User: A tryptophan on a helix of the Kytococcus DUF3000 domain-containing protein marks the site for this nanobody design.

Target: MTPHILRGRRAADPQASLDALRGAPPRAGVLTEEVPSPSRLAPTSVAFTAEVLDPEGSDEPLATGRLVVLHDPSEPEEWGGPWRVVTFVSTPLEPELAHDPLFGDVGRQWVSESLAQQNCTVGELSGTSTRVTSEPFGGREHHGVEVALEIRASWTPLDHDLLRHLEAWRDLLTTVAGVPTLPQGVVALHGVV

Starting nanobody: ELQLVESGGGLVQAGGSLTVSCAASGDIYRIHFMGWSRQAPGKERELVAEIPPRGFTIYADTVKGRFTISRDNAKNTLYLQMNSLKPEDTAMYYCAAGGKLGRRWRRHWGQGTQVTVSG

Computed backbone of the complex, before any changes:
């Protein structure tokens, strides 16, 4: 057994950890792109957007999201550590779902499930689930009422394995998009499954 | 077209038990979660229980510990086992499925099955 007193210095090199996120392999069906990160949230950060593509070929995404991974060596009290993950995801709903009681707590549930599926260890998980009704006016009045589910969440990645949290975020996106999770050993043969 | 057919409702005495079921057929490939709601006369429809394909089951506070939701994926059938029934559980029980067709989340409802608890 070789003992490793390894990588206390990893905690002191946040840019390398963020660069590893930039090098993460793509996920099929989840089009991810780095975007400019917010300059005022933390000394070091990286930001991504993503769209979940419709496997049936529509130009409109099934869900969209934004992820920001933050590092602050001062360890803000509300974080409980030097890292923070912040996300926003959105998916359209039929207008009749604006008040649907079954959608009341899915946001927290989906975030927690996605983190658990990747075995993430997290602290200070918080967020909101919002249903947004938009009523266009002017030349667009005849497009009708639009409703979206928006989930905002943040958490501290206590395991310091940022790639695991990126993958959990992508799992969250596919869940929010309503892409079916196939049972073990089942292969989708036609269309969207 | 997705179809949801409930069965198993009926009259039962307070303290009794009843199982209702919901068979799903048709375009089931986009069902993400299934659940039960109920509507008593003169009241709004309320959530009873919800089960996703995997993960966390939700129950209304009024039924926790008395009702159990389960899903048989091989039969595409959802069950609600109701124990220790009370007169206030009297309602039309609706199977509901949530999923996407196209870009948007949709709700699909069955026709309902009546549960009446006497006493």
């Amino acid at each position: 057994m070789t003992p490793h007193i390894l990588r206390g210095r990893r905690a002191a090199d946040p840019q390398a950890s963020l660069d590893a996120l930039r090098g993460a392999p793509p996920r099929a069906g989840v089009l991810t792109e780095e975007v400019p990160s917010p300059s005022r949230l933390a000394p070091t950060s990286v930001a991504f957007t993503a769209e979940v593509l419709d496997p049936e070929g529509s130009d409109e995404p099934l869900a969209t999201g934004r992820l920001v991974v933050l590092h602050d060596p001062s360890e803000p009290e509300e974080w409980g550590g030097p890292w923070r993950v912040v996300t926003f995801v959105s998916t359209p709903l039929e207008p009749e779902l604006a008040h649907d009681p079954l959608f009341g707590d899915v946001g927290r549930q989906w975030v927690s499930e996605s983190l658990a599926q990747q075995n993430c260890t997290v602290g200070e998980l918080s967020g909101t689930s919002t249903r947004v009704t938009s009523e266009p006016f002017g030349g667009r009045e005849h497009h009708g009422v639009e409703v979206a589910l928006e989930i905002r969440a943040s958490w501290t990645p206590l395991d310091h394995d940022l790639l695991r949290h990126l993958e959990a975020w992508r799992d969250l996106l596919t869940t929010v998009a309503g892409v079916p999770t196939l049972p073990q050993g089942v292969v989708a043969l036609h269309g969207v499954v | 077209e997705l179809q949801l057919v409930e069965s198993g409702g009926g009259l039962v005495q307070a303290g009794g038990s009843l199982t209702v079921s919901c068979a799903a057929s048709g375009d089931i490939y986009r069902i993400h979660f299934m659940g039960w709601s109920r509507q008593a006369p003169g009241k709004e429809r309320e959530l009873v229980a919800e089960i996703p394909p995997r993960g966390f089951t939700i129950y209304a506070d009024t039924v926790k510990g008395r009702f159990t939701i389960s899903r048989d994926n091989a039969k595409n059938t959802l069950y609600l086992q109701m124990n220790s029934l009370k007169p206030e559980d009297t309602a039309m029980y609706y199977c509901a499925a949530g999923g996407k067709l196209g870009r948007r989340w949709r709700r699909h409802w069955g026709q309902g099955t009546q549960v009446t608890v006497s006493g």

How do they meet?

Reply: Every structure and binding outcome here is predicted, and none is measured. Numbering runs sequentially along each chain, without an antibody scheme. That tryptophan, target W110, lies beside L93 and F103 in a hydrophobic patch bordered by acidic residues, and the binder approaches mainly through CDR2 and CDR3. Each step is compared with the template, the best design so far.

User: What does H32→R/F56→S/K100→M do to the nanobody?

Reply: Computed binding goes down sharply. In the template, CDR1's H32 has no steady partner, CDR2's F56 makes a backbone hydrogen bond to target Q109, and CDR3's K100 hydrogen-bonds to target T91 and the L62 backbone. The variant cannot be placed reliably, and no single substitution can be blamed.

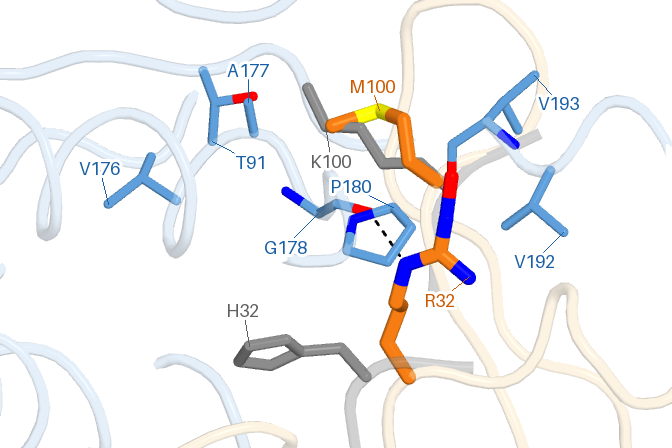
Binder K100→M and H32→R near target T91, A177 and G178, with old side chains gray, new ones orange and target residues blue. Dashes in these pictures mark polar contacts in a single prediction; the discussion ignores those that don't recur across predictions.

User: And Y29→D/K100→M?

Reply: It is inferior by the score, and its pose is uncertain. Y29 in CDR1 has no stable contact to lose, so the lysine's missing hydrogen bonds are a plausible cause, though the aspartate may contribute.

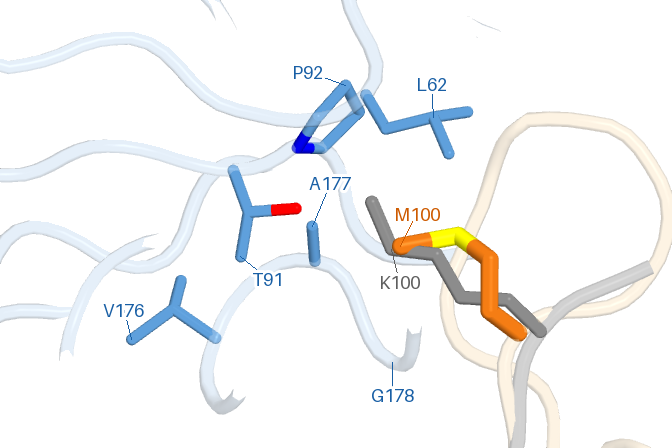
Binder K100→M near target L62, T91 and A177.

User: How about F56→S/R103→N?

Reply: This is expected to be a stronger binder and becomes the template. In CDR3, R103 lies against target E60 and P92, whereas asparagine hydrogen-bonds to E60 and reaches L62. Binder S56 only grazes target Q109, and binder I58 loses its packing there. The new hydrogen bond may help, but the two substitutions are not separated.

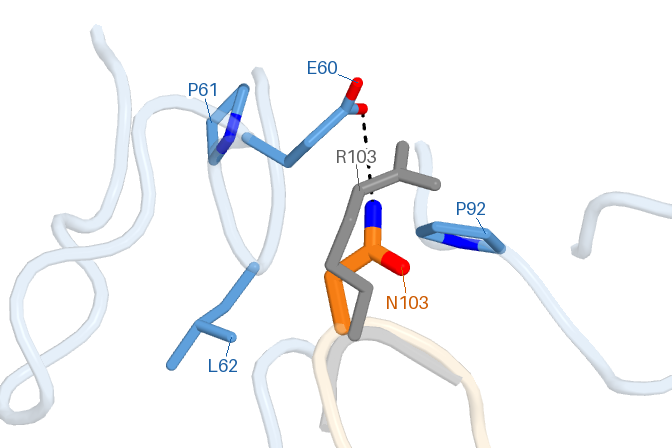
Binder R103→N near target E60, L62 and P92.

User: What follows from Y29→V/P53→I?

Reply: Computed binding holds level, so the template stays. Either residue at binder position 29 merely brushes target P180, and isoleucine gives up P53's faint contact with target W110. Both positions look peripheral.

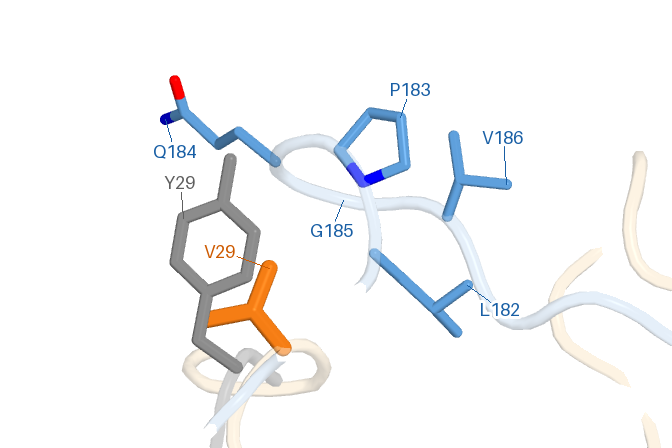
Binder Y29→V near target L182, P183 and Q184.

User: And K100→M alone?

Reply: It is predicted to weaken binding. Methionine rests against target L62 and A177 but cannot donate lysine's hydrogen bonds to T91 and the L62 backbone. Binder W105 gains a bond to target T91, apparently too little compensation. This spot seems to favor a long side chain with a polar tip.

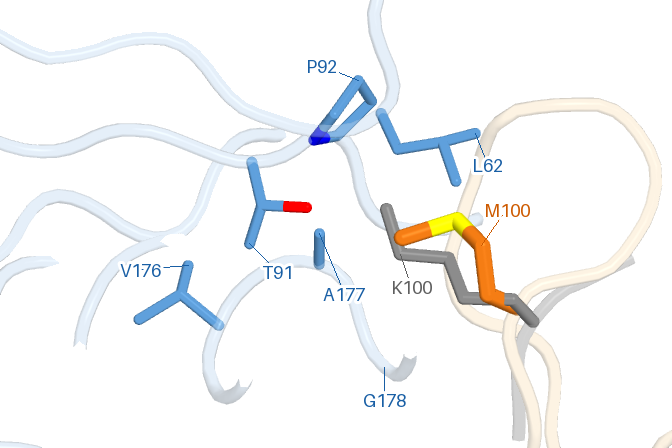
Binder K100→M beside target L62, T91 and A177.

User: What about P52→L?

Reply: The score is about even, and it is not kept. In CDR2, proline skims target Q109, while the longer leucine settles against Q109 and E113. The added contact brings no clear predicted benefit.

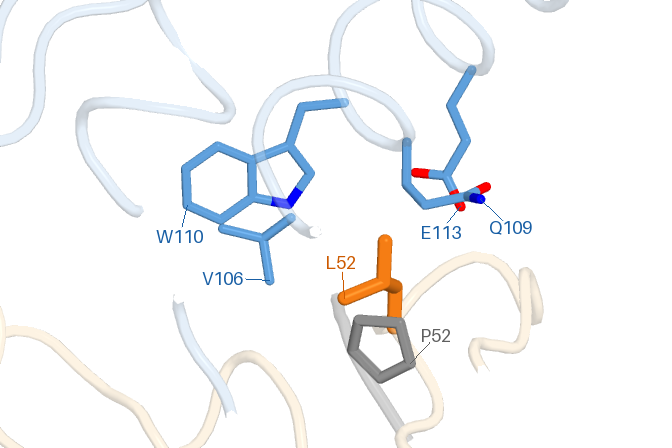
Binder P52→L near target Q109, W110 and E113.

User: How does W105→N fare?

Reply: It is far inferior by the score. This CDR3 tryptophan nestles among target T91, L93, F103, W110 and G178, hydrogen-bonds to the V176 backbone, and pairs its own backbone with P92 and E94. With asparagine, no dependable pose emerges, probably because a small amide cannot fill that largely hydrophobic pocket.

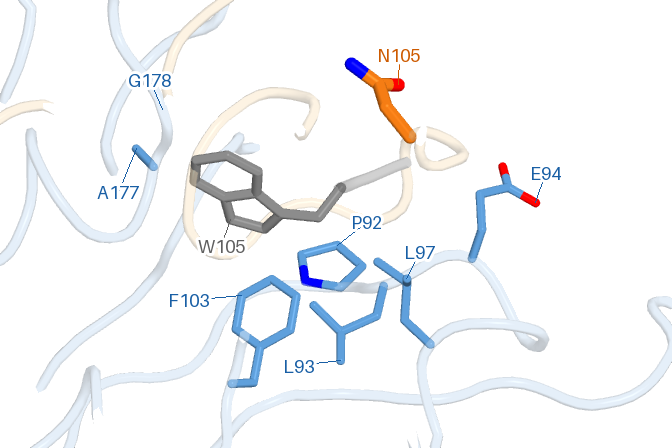
Binder W105→N, laid onto the template's pose, near target L93, F103 and G178.

User: What of G55→Y/R104→G/R107→W?

Reply: A much weaker binder is expected, with no reliable placement. In the template, G55 grazes target Q109 and E113, R104 lies along target P92, L93 and E94, and R107 forms a salt bridge with target D100. Added bulk or a floppier CDR3 could each be responsible.

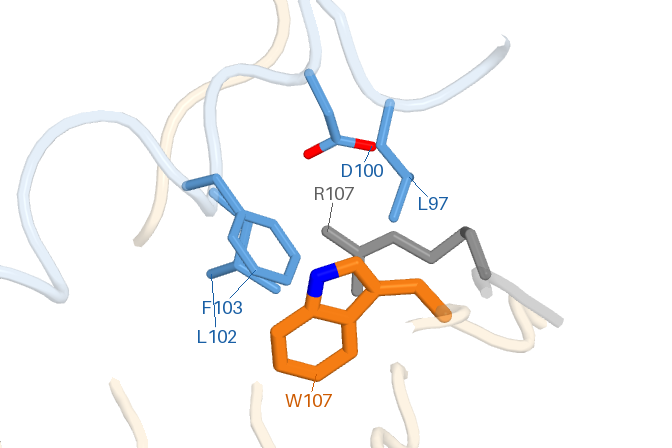
Binder R107→W near target L97, D100 and L102.

User: And S56→T?

Reply: Computed binding hardly moves, so serine stays. Threonine turns a glancing contact with target Q109 into a backbone hydrogen bond, which seems to count for little.

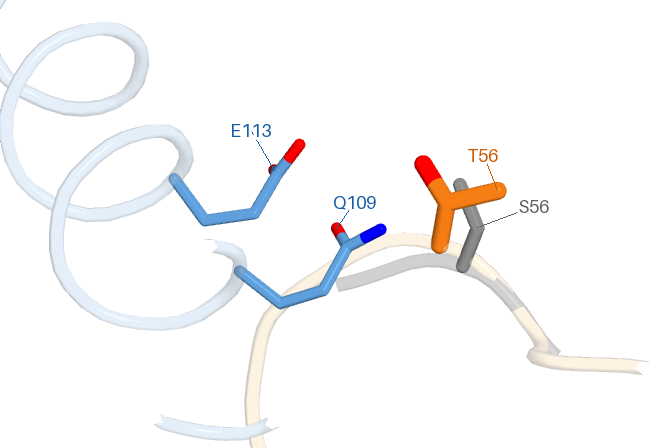
Binder S56→T near target Q109 and E113.

User: What does R107→A do?

Reply: It ties by the score and is not adopted. Alanine loses the salt bridge to target D100 and most contact with L102. Meanwhile the binder's framework W109 gains a hydrogen bond to target D100, which may offset the loss.

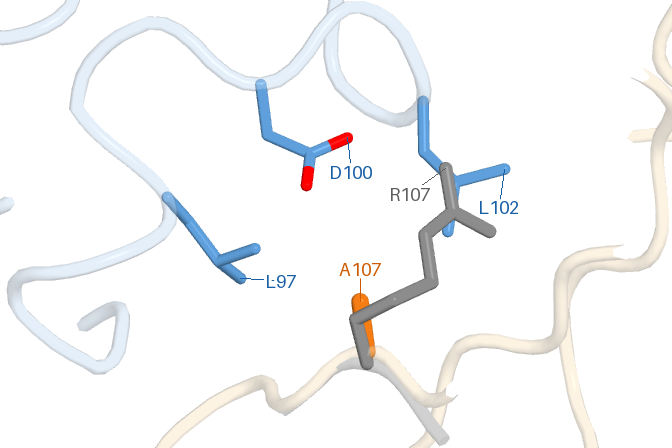
Binder R107→A near target L97, D100 and L102.

User: How about H32→I/I58→E/K100→L?

Reply: This is predicted to weaken binding greatly, leaving the pose unresolved. The template's H32 now hydrogen-bonds to the target's G178 backbone, and aliphatic side chains can replace neither that bond nor those of binder K100. Binder I58 only skims target Q109, but glutamate there might be repelled by nearby acids. The individual effects remain unknown.

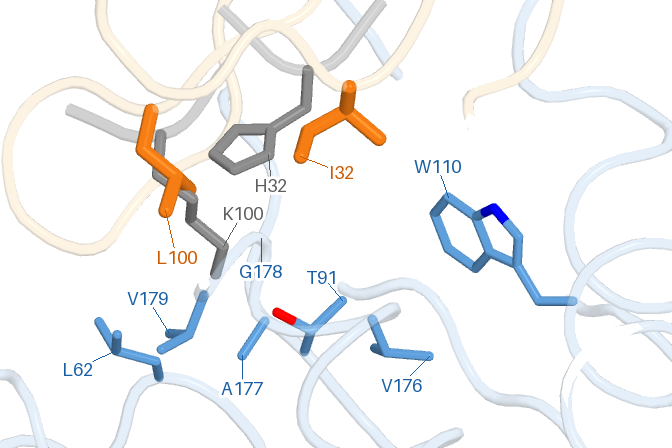
Binder K100→L and H32→I near target L62, T91 and G178.

User: And R107→K?

Reply: No real change in binding is predicted, and the template stands. Lysine keeps the positive charge and the salt bridge to target D100, while losing arginine's packing against L102 at no apparent cost.

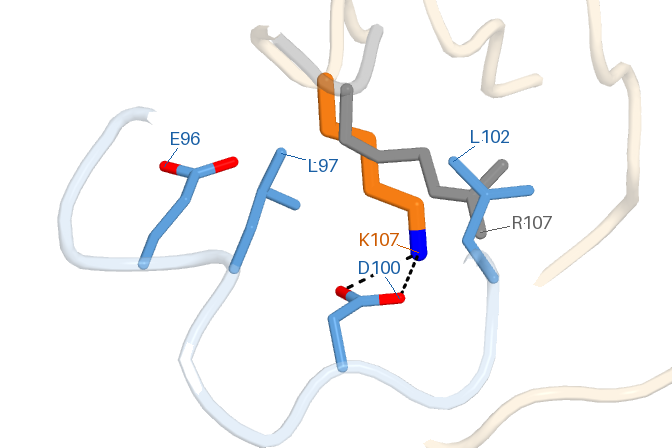
Binder R107→K near target D100 and L102.

User: What happens with I58→Q/K100→M/N103→I?

Reply: Computed binding goes down steeply. Glutamine loses a faint contact with target Q109. Methionine still meets target A177, and isoleucine E60 and L62, but both positions lose their hydrogen bonds. The drop exceeds that of K100→M alone, suggesting that at least one other substitution adds harm.

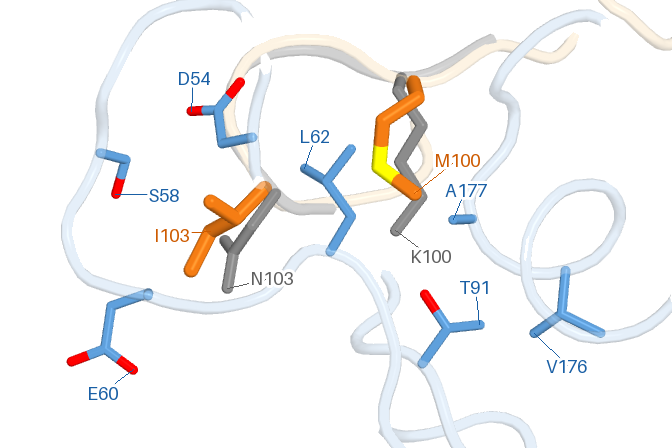
Binder N103→I and K100→M near target E60, L62 and T91.

User: And N103→G?

Reply: A weaker binder is expected. Glycine gives up asparagine's hydrogen bond to target E60 and only brushes L62 and P92. In this template, the side chain's contacts appear useful.

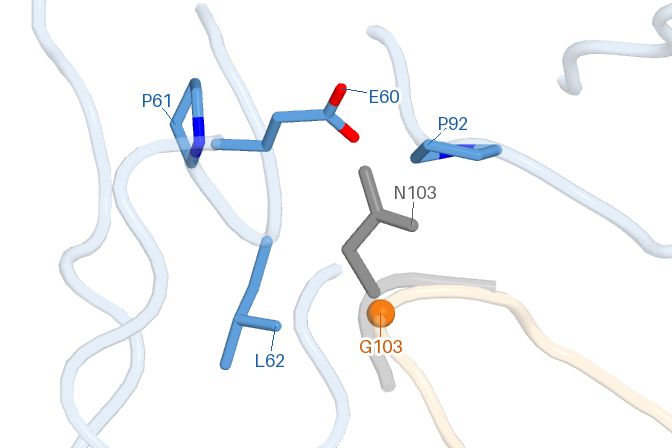
Binder N103→G near target E60, L62 and P92.

User: What about R30→W/F33→M/G55→K?

Reply: It is inferior by the score. In CDR1, tryptophan forfeits R30's salt bridge to target E56, and methionine keeps F33's contact with target W110 but not L102 or V106. Lysine, like glycine before it, makes only marginal contact. Either CDR1 loss could explain the decline.

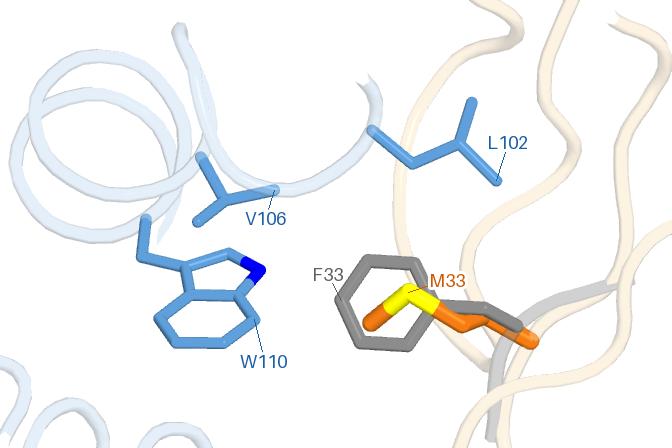
Binder F33→M near target L102, V106 and W110.

User: How does P52→L/G98→A/N103→G fare?

Reply: Computed binding goes up markedly, making this the template. The pose shifts. In CDR3, A98 meets target F103, where glycine has no steady contact, and binder L52 presses against target Q109. Binder R54 reaches target Q117 and S56 hydrogen-bonds to target E113, although the bonds to target E60 and G178 disappear.

Separately, P52→L is neutral and N103→G harmful, so alanine's methyl against the aromatic ring is an attractive explanation. It is not tested alone, however, and the gain may need the combination.

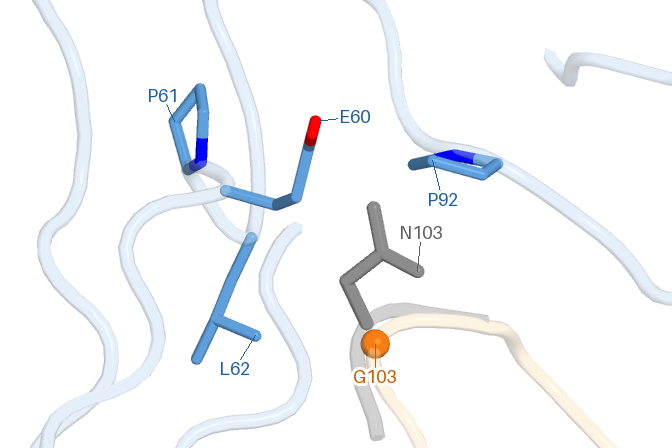
Binder N103→G beside target E60, P61 and L62.

User: And W105→H?

Reply: It is expected to be a far weaker binder, with no trustworthy pose. The template's tryptophan touches target L93, F103 and W110 and hydrogen-bonds to T91 and the V176 backbone. Histidine is aromatic and can donate a hydrogen bond, but, like asparagine, is probably too small and polar.

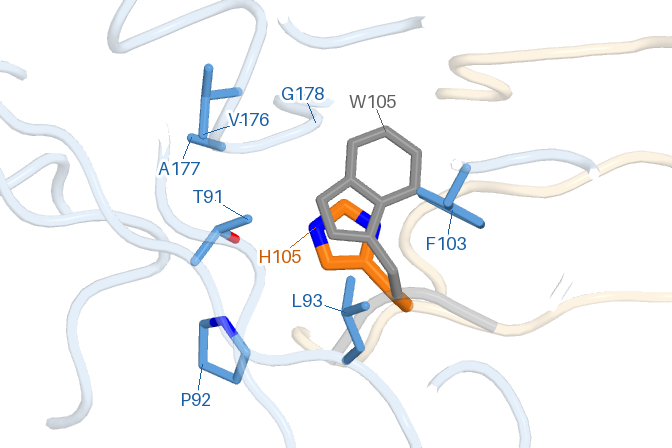
Binder W105→H, laid onto the template's pose, near target T91, L93 and F103.

User: What does R107→A do on this template?

Reply: It is superior by the score and is carried forward. Arginine's salt bridge to target D100 goes, and its packing against L97 and L102 dwindles to a light touch. These contacts do not explain the gain. The same substitution is neutral on the earlier template, so its effect seems to depend on the surrounding sequence or pose.

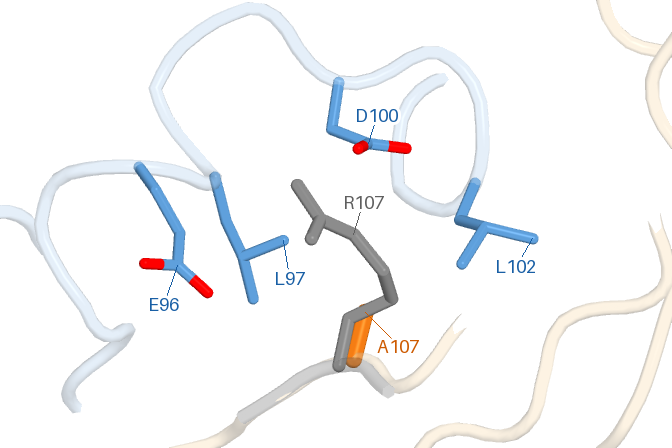
Binder R107→A beside target L97, D100 and L102.

User: Which design is best overall?

Reply: That one, which carries P52→L/F56→S/G98→A/R103→G/R107→A relative to the start and is expected to be a far stronger binder, with a confidently predicted interface.

Final nanobody: ELQLVESGGGLVQAGGSLTVSCAASGDIYRIHFMGWSRQAPGKERELVAEILPRGSTIYADTVKGRFTISRDNAKNTLYLQMNSLKPEDTAMYYCAAAGKLGGRWRAHWGQGTQVTVSG

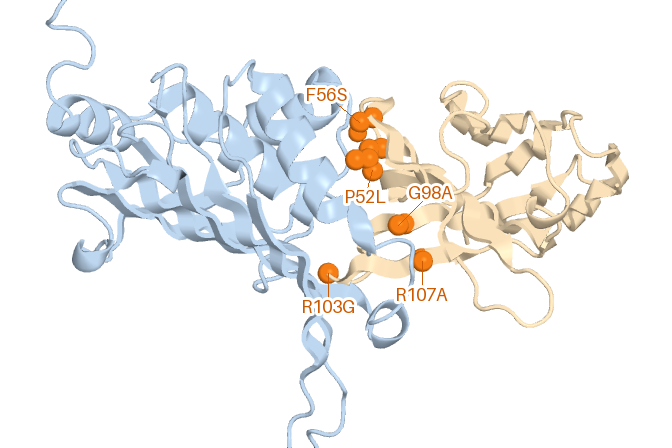
The final complex, with the target pale blue, the binder pale orange and side chains that differ from the start as orange spheres.

User: So what does this target want from a binder?

Reply: The predictions favor two CDR3 anchors. One is tryptophan at 105, filling the pocket lined by target L93, F103 and W110 while its backbone pairs with P92 and E94. The other is lysine at 100, donating hydrogen bonds to target T91 and the L62 backbone.

Around them, the favored design covers target F103 with aromatic F33 and small A98. Its CDR2 follows a target helix, with L52 against target Q109, and polar S56 and R54 hydrogen-bonding to target E113 and Q117 respectively. These preferences are less certain, resting mostly on contacts and combined substitutions.

The predictions argue against smaller polar residues at binder position 105 and nonpolar ones at 100. They do not require a salt bridge to target D100. Alanine at binder position 107 helps only in the later template, and glycine at 103 is harmful alone, so both are best used with the substitutions that accompany them here.